# Designing a minibinder for a DUF4158 domain-containing protein from Rheinheimera nanhaiensis

Target sequence: MSAPQVLTLYKRTVSAPQLSTLETKQLSSLSRLTPGDFALLTRRLRFSAAHEHRQLALAVLTDENNRKQPKTPIGFVQ

Starting minibinder: PSPLERFLAEVEAKVRKEKPKLSPKELTNMGLDMAWNFADKQAGGIKEAMKIAAEASKAVSELVERILQ

A model of the two together, with the target as the first chain:
């Protein structure tokens, strides 16, 4: 997904009217996400309080993006 | 007062001002957006921002609940 697509879907998923600068920067770096990753996220959010949604979403999406193989191997980066 | 205490005072004022115009969900989401902007200003990077935002978001949620009771 493109960065604008990720940002739009994230805002809808966590019900955020605006994003912070650091949120936007972090999400824009997640180039390997798919719509399926957001389906997984939505299921995870059903079991959490609304005030936890944005931190959980960033953590889950970052983790899913980092599990995907890039063209250059970076799987040993923590 | 701490930076967080000043921030929460600002959230309270905003929530009370917007209370006649916004639903409980909209008030909570507005407050949470303010918490993430506060965290962004306090932190030097995303990991620290997420930690600060979690603390601020919980405090905002509790504050909004008290106002709406």
């Amino acid at each position: 997904m493109s960065a604008p697509q990720v940002l739009t879907l994230y805002k809808r998923t966590v019900s955020a009217p605006q994003l912070s600068t650091l949120e936007t920067k972090q999400l824009s770096s997640l180039s390997r996400l798919t719509p399926g990753d957001f389906a997984l996220l939505t299921r995870r959010l059903r079991f959490s309080a609304a005030h936890e949604h944005r931190q959980l979403a960033l953590a889950v999406l970052t983790d899913e993006n980092n599990r995907k193989q890039p063209k250059t191997p970076i799987g040993f980066v923590q | 007062p701490s930076p967080l205490e000043r921030f929460l005072a600002e959230v309270e004022a905003k929530v009370r001002k917007e209370k006649p115009k916004l639903s409980p969900k909209e008030l909570t989401n507005m407050g949470l957006d303010m918490a993430w902007n506060f965290a962004d200003k306090q932190a030097g990077g995303i990991k620290e921002a997420m930690k600060i935002a979690a603390e601020a978001s919980k405090a905002v949620s509790e504050l909004v609940e008290r106002i709406l009771q």

All structures and binding effects described here are predicted by computation rather than measured in a laboratory.

## 1. D40Y

Q: Binder D40, in helix 2, lies against target S20, T21 and L22 and hydrogen-bonds to the L22 backbone. What does D40Y do?

A: The variant is expected to be a much weaker binder, and it has no reliable pose. A bulky tyrosine probably cannot reproduce the short carboxylate's bond to the backbone.

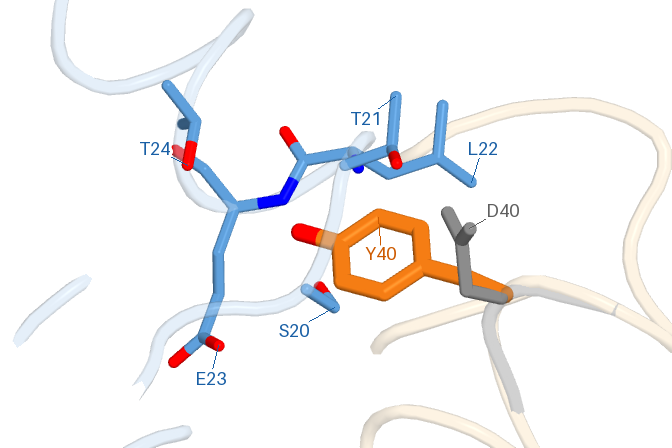
D40Y overlaid on the parent's pose near target S20 to T24, with the old side chain gray, the new one orange and target residues blue. Here and below, any dashes link polar atoms that lie close in one sampled model; the text follows the consensus of the predictions, so the two can differ.

## 2. L32Y

Q: Binder L32, in helix 2, rests on target H51. How does L32Y fare?

A: It is far inferior by the score. No dependable placement emerges, so the contacts cannot say why this parent does not tolerate the larger ring.

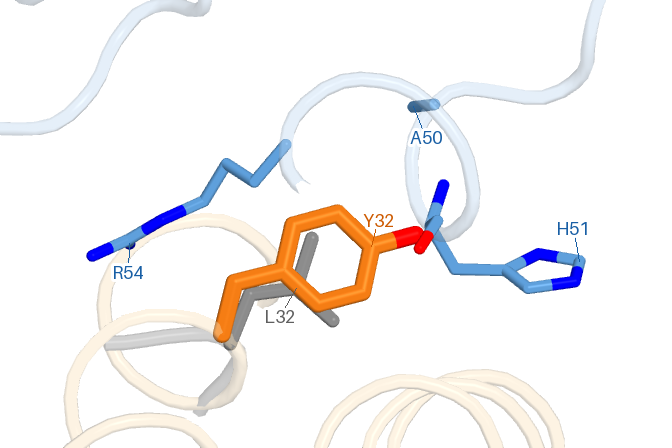
L32Y overlaid on the parent's pose beside target A50, H51 and R54.

## 3. D33S, A54S, S61A

Q: Binder D33, in helix 2, forms a salt bridge with target R54. In helix 3, A54 grazes target Q55 and S61 meets target H51. What follows from D33S, A54S and S61A together?

A: The modelled interaction gets much stronger, and this variant becomes the parent. Binder S33 only brushes target P17 and R54, binder S54 packs against target Q55, and binder A61 retains the H51 contact. Binder D40 gains a hydrogen bond to target S20 but leaves T21. The salt bridge appears dispensable, although credit cannot be divided among the substitutions.

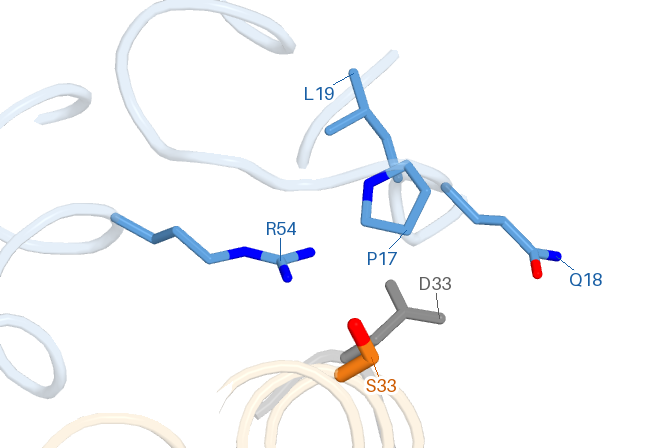
D33S with target P17, Q18, L19 and R54.

## 4. N37Q

Q: Binder N37, in helix 2, lightly touches target S20. What happens when N37Q lengthens it?

A: The substitution is expected to reduce affinity sharply, and the pose becomes uncertain. Such a faint original contact does not explain the loss.

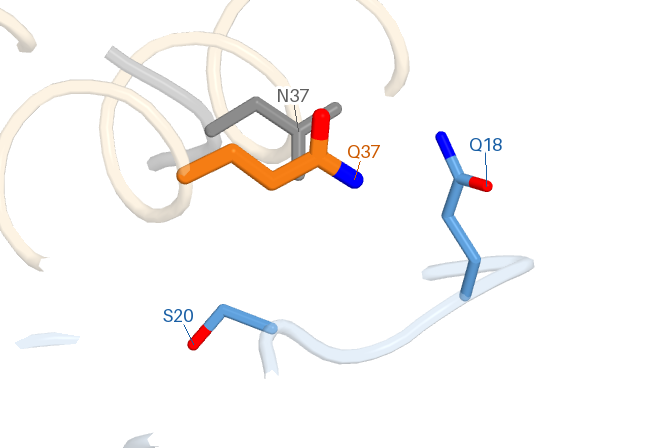
N37Q near target Q18 and S20.

## 5. W36E, S57A, A61H

Q: Binder W36, in helix 2, spans target E23, R54, Q55 and L58, while binder S57 and A61, in helix 3, contact target H51. What do W36E, S57A and A61H do?

A: The modelled interaction gets far weaker, with no trustworthy pose. Trading a broad indole for a negative charge near target E23 is a plausible cause, but the other substitutions may contribute.

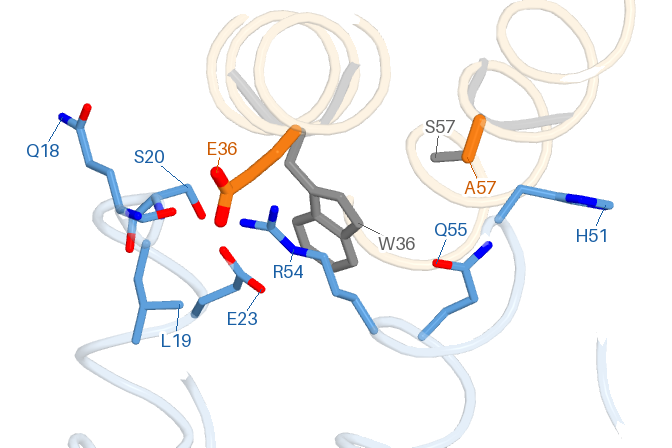
W36E and S57A overlaid on the parent's pose, with target residues including E23, H51, R54 and Q55.

## 6. E55T

Q: Binder E55, in helix 3, makes no lasting contact with the target. Does E55T matter?

A: The variant is superior by the score and is carried forward. T55 also makes no stable contact, though binder W36 now reaches target S20. The effect is presumably indirect, perhaps through charge or helix positioning, and the contacts do not settle it.

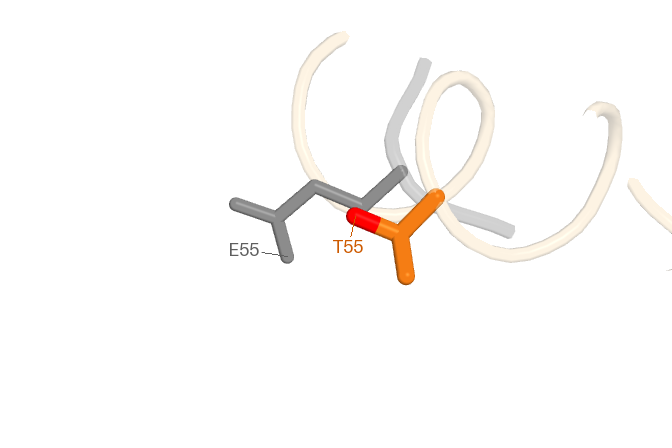
E55T, with no target residue near enough to be drawn.

## 7. L32E, N37V, M50Y

Q: Binder L32 contacts target H51, and binder N37 skims target Q18, L19 and S20. In helix 3, binder M50 lies across target Q55, L58 and A59. How do L32E, N37V and M50Y fare?

A: A much weaker binder is expected, and no convincing pose is found. Charge at position 32, branching at 37 or a rigid ring in place of flexible methionine could each be responsible.

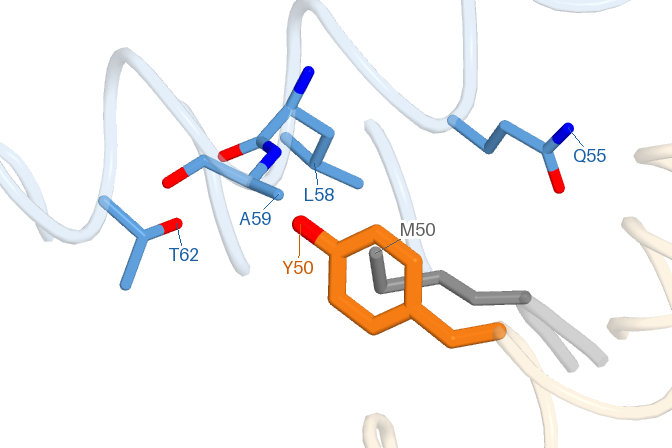
M50Y beside target Q55, L58, A59 and T62.

## 8. S33Q, N37Y

Q: In the current parent, binder S33 hydrogen-bonds to target R54 and the Q18 backbone, while binder N37 brushes target Q18 to S20. What comes of S33Q with N37Y?

A: The pair is far inferior by the score and leaves the binder's position unresolved. Both side chains grow, so they may crowd the target loop around Q18.

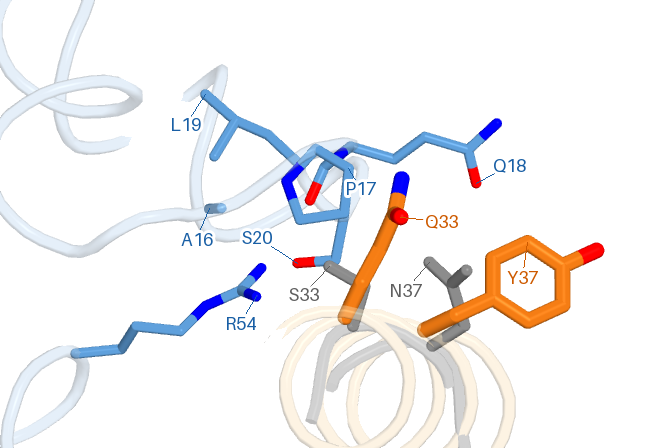
S33Q and N37Y overlaid on the parent's pose, near target A16 to S20 and R54.

## 9. S33A, A49V, A53M

Q: Binder S33 bonds to target Q18 and R54. In helix 3, binder A49 just reaches target L22, and A53 sits against target Q55. What is the effect of S33A, A49V and A53M?

A: They are expected to reduce affinity greatly, and no reliable pose remains. Alanine lacks the serine's bonding hydroxyl, and the two larger side chains may hold helix 3 away from the target. These effects cannot be separated.

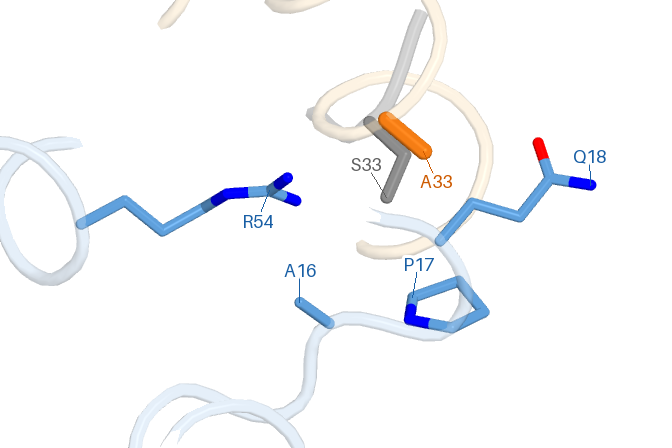
S33A overlaid on the parent's pose, with target A16, P17, Q18 and R54.

## 10. L32Y, I46V

Q: Binder L32 rests on target H51, and binder I46, in helix 3, contacts target L22 and Q26. What happens with L32Y and I46V?

A: This combination is expected to enhance affinity and becomes the parent. Binder Y32 packs against target A50 and H51 and hydrogen-bonds to the H51 backbone, while binder V46 keeps only target Q26. Binder S54 gains a hydrogen bond to target E52. The contacts of binder N29 with target P17 and binder A61 with target H51 fade.

Tyrosine offers both a broad face and a hydroxyl, which may suit this site. Yet L32Y alone fared badly in variant 2, so its fit probably depends on I46V, the substitutions adopted since then, or both.

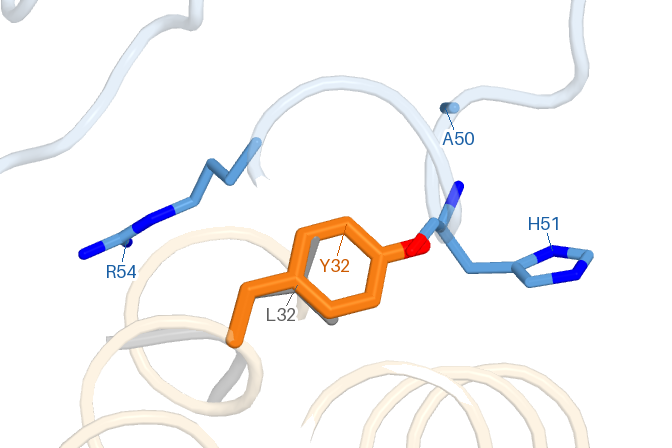
L32Y with target A50, H51 and R54.

## 11. S33D, A61S

Q: Binder S33 bonds to target Q18 and R54, and binder A61 now only grazes target H51. What if S33D and A61S restore the starting residues?

A: The modelled interaction gets much weaker and loses its defined pose. Position 33 is the likelier cause, given its hydrogen bonds, but this pair does not isolate it.

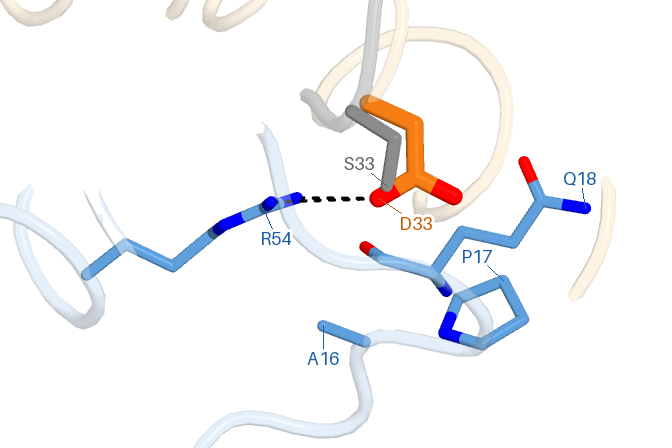
S33D near target A16, P17, Q18 and R54.

## 12. S57L

Q: Binder S57 sits against target H51. How does S57L compare with the parent?

A: It is expected to be a far weaker binder, with no credible placement. Leucine may simply be too large for the space beside the histidine.

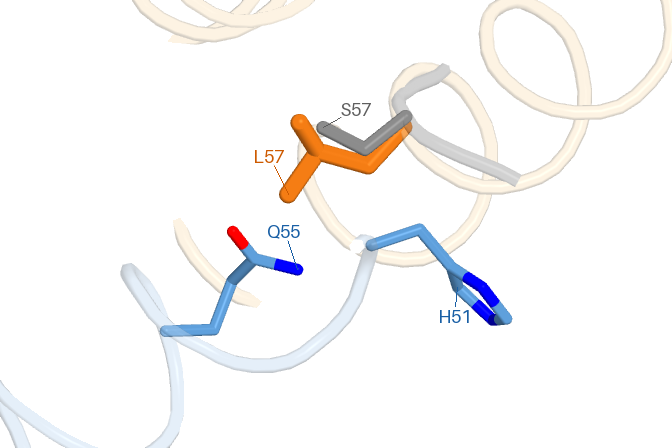
S57L overlaid on the parent's pose beside target H51 and Q55.

## 13. N37Q

Q: Binder N37 still makes only a glancing contact with target S20. What does N37Q do in this parent?

A: Predicted affinity is essentially unchanged, and the parent keeps N37. Binder Q37 hydrogen-bonds to target Q18, but an exposed bond may do little more than replace one to water. The contrast with variant 4 suggests that tolerance here depends on the rest of the binder.

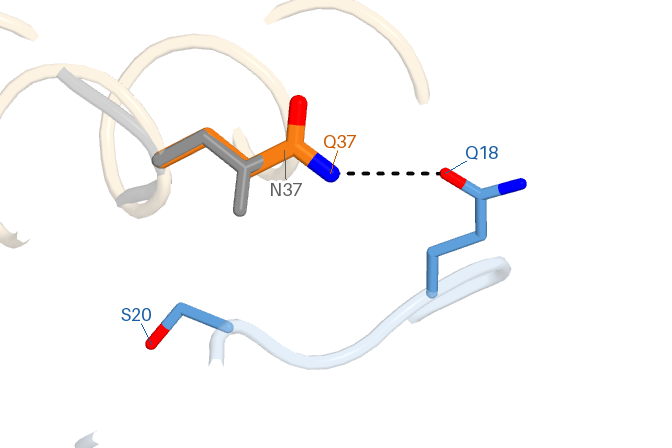
N37Q with target Q18 and S20.

## 14. S33D

Q: Binder S33 links target R54 and the Q18 backbone through hydrogen bonds. What does S33D do alone?

A: The variant is far inferior by the score and has no dependable pose, so S33D could account for variant 11 by itself. Aspartate paired with target R54 in the starting design, but the present arrangement seems to need a small hydroxyl that can both donate and accept hydrogen bonds.

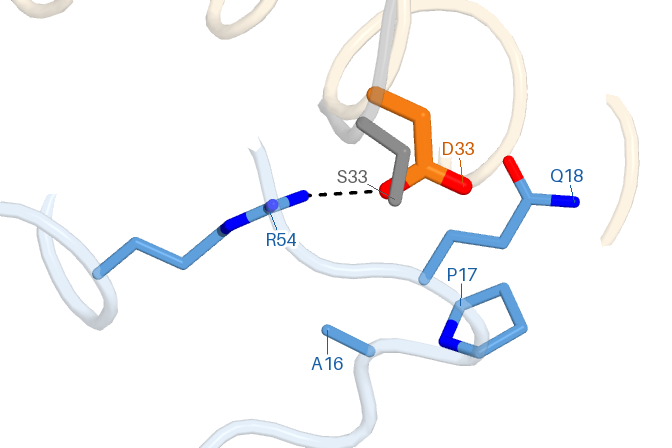
S33D beside target A16 to Q18 and R54.

## 15. S33D, V46I, S54A

Q: Binder S33 bonds to target Q18 and R54, and binder V46 touches target Q26. Binder S54 bonds to target E52 and rests on Q55. How do the reversions S33D, V46I and S54A fare?

A: Much weaker binding is expected, and the pose is indeterminate. S54A removes a bonding hydroxyl, but S33D alone already causes a large loss, so little can be inferred about positions 46 and 54.

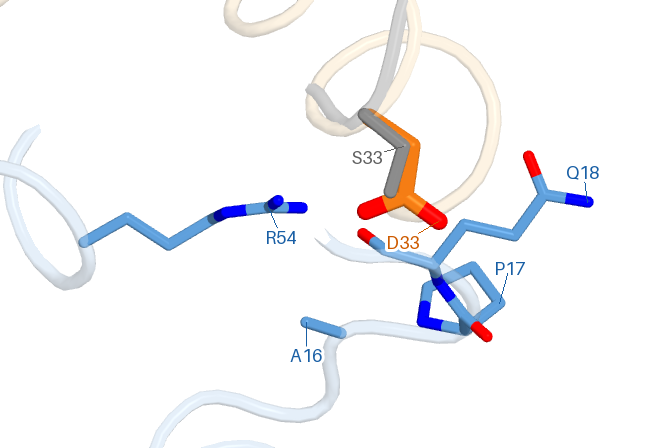
S33D overlaid on the parent's pose, near target A16, P17, Q18 and R54.

## 16. K58E

Q: Binder K58, in helix 3, lies against target H51. What follows when K58E reverses its charge?

A: The modelled interaction gets far weaker, and the parent stays. The binder shifts, with its E58 forming a salt bridge to target R43. Binder W36 loses its contact with target S20 and its hydrogen bond to Q55, and binder D40 loses its bond to target S20. The new ion pair apparently comes at the expense of more valuable contacts.

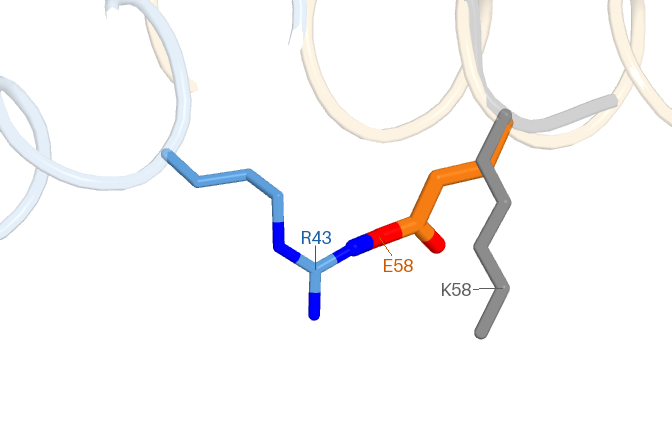
K58E near target R43, with the parent overlaid on the variant's pose.

## 17. N37Y, D40G, M50W

Q: Binder N37 brushes target S20. Binder D40 bonds to target S20 and the T21 and L22 backbone and packs against L22, while binder M50 covers target L58 and A59. What do N37Y, D40G and M50W do?

A: They are expected to reduce affinity severely, leaving no reliable pose. Glycine gives up the carboxylate's bonds and may loosen helix 2, while the two aromatic side chains may clash. No single substitution can be blamed.

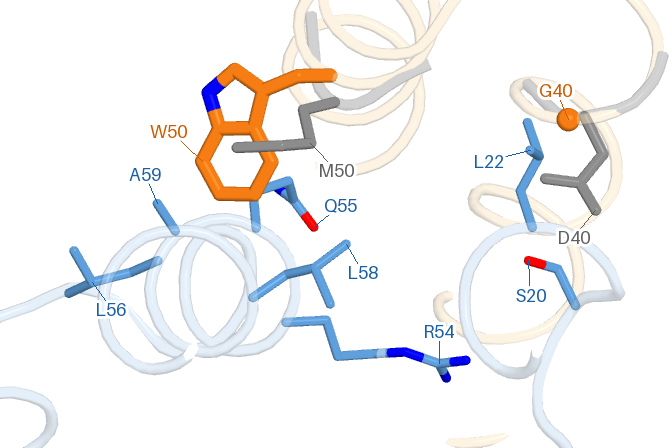
M50W and D40G overlaid on the parent's pose, with target residues including S20, L22, L58 and A59.

## What the predictions favor

The best design is variant 10, which carries L32Y, D33S, I46V, A54S, E55T and S61A. It is far superior to the start by the score, and its interface is predicted with confidence.

Final sequence: PSPLERFLAEVEAKVRKEKPKLSPKELTNMGYSMAWNFADKQAGGVKEAMKIASTASKAVAELVERILQ

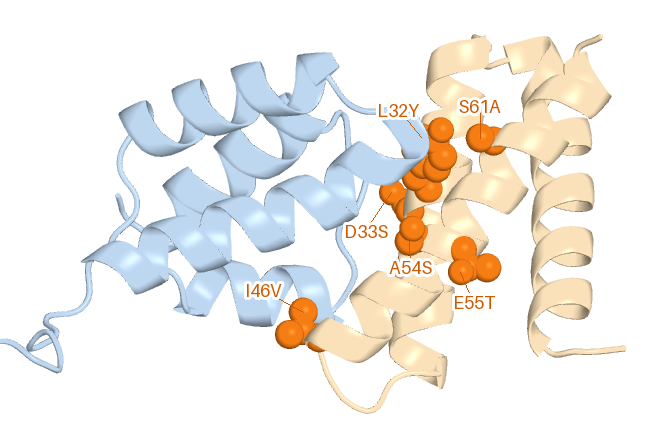
The final complex, with the target pale blue, the binder pale orange and side chains that differ from the start as orange spheres.

On binder helix 2, the predictions favor short polar side chains facing the target's S15 to L22 stretch. Binder N29 bonds to the backbone of target S15, binder S33 to target Q18 and R54, and binder D40 to target S20, T21 and L22. Binder W36 supplies a large aromatic surface across target S20, E23, R54, Q55 and L58. Tyrosine at binder position 32 suits target A50 and H51, though only in the later background.

On helix 3, they favor moderately sized nonpolar side chains, with binder V46 at target Q26 and binder M50 over target L58 and A59. Binder A53, S54 and S57 are small enough to sit close to target H51, E52 and Q55, and binder K58 adds contact with H51. Threonine is preferred to glutamate at binder position 55, despite making no steady contact.

The clearest substitutions to avoid in the binder are tyrosine at 40, aspartate in place of S33, leucine at 57 and glutamate at 58. Replacing W36 or enlarging positions 50 and 53 also looks risky, although those changes appear only in combinations. Overall, the predictions favor close packing and hydrogen bonds to the target's backbone over added salt bridges.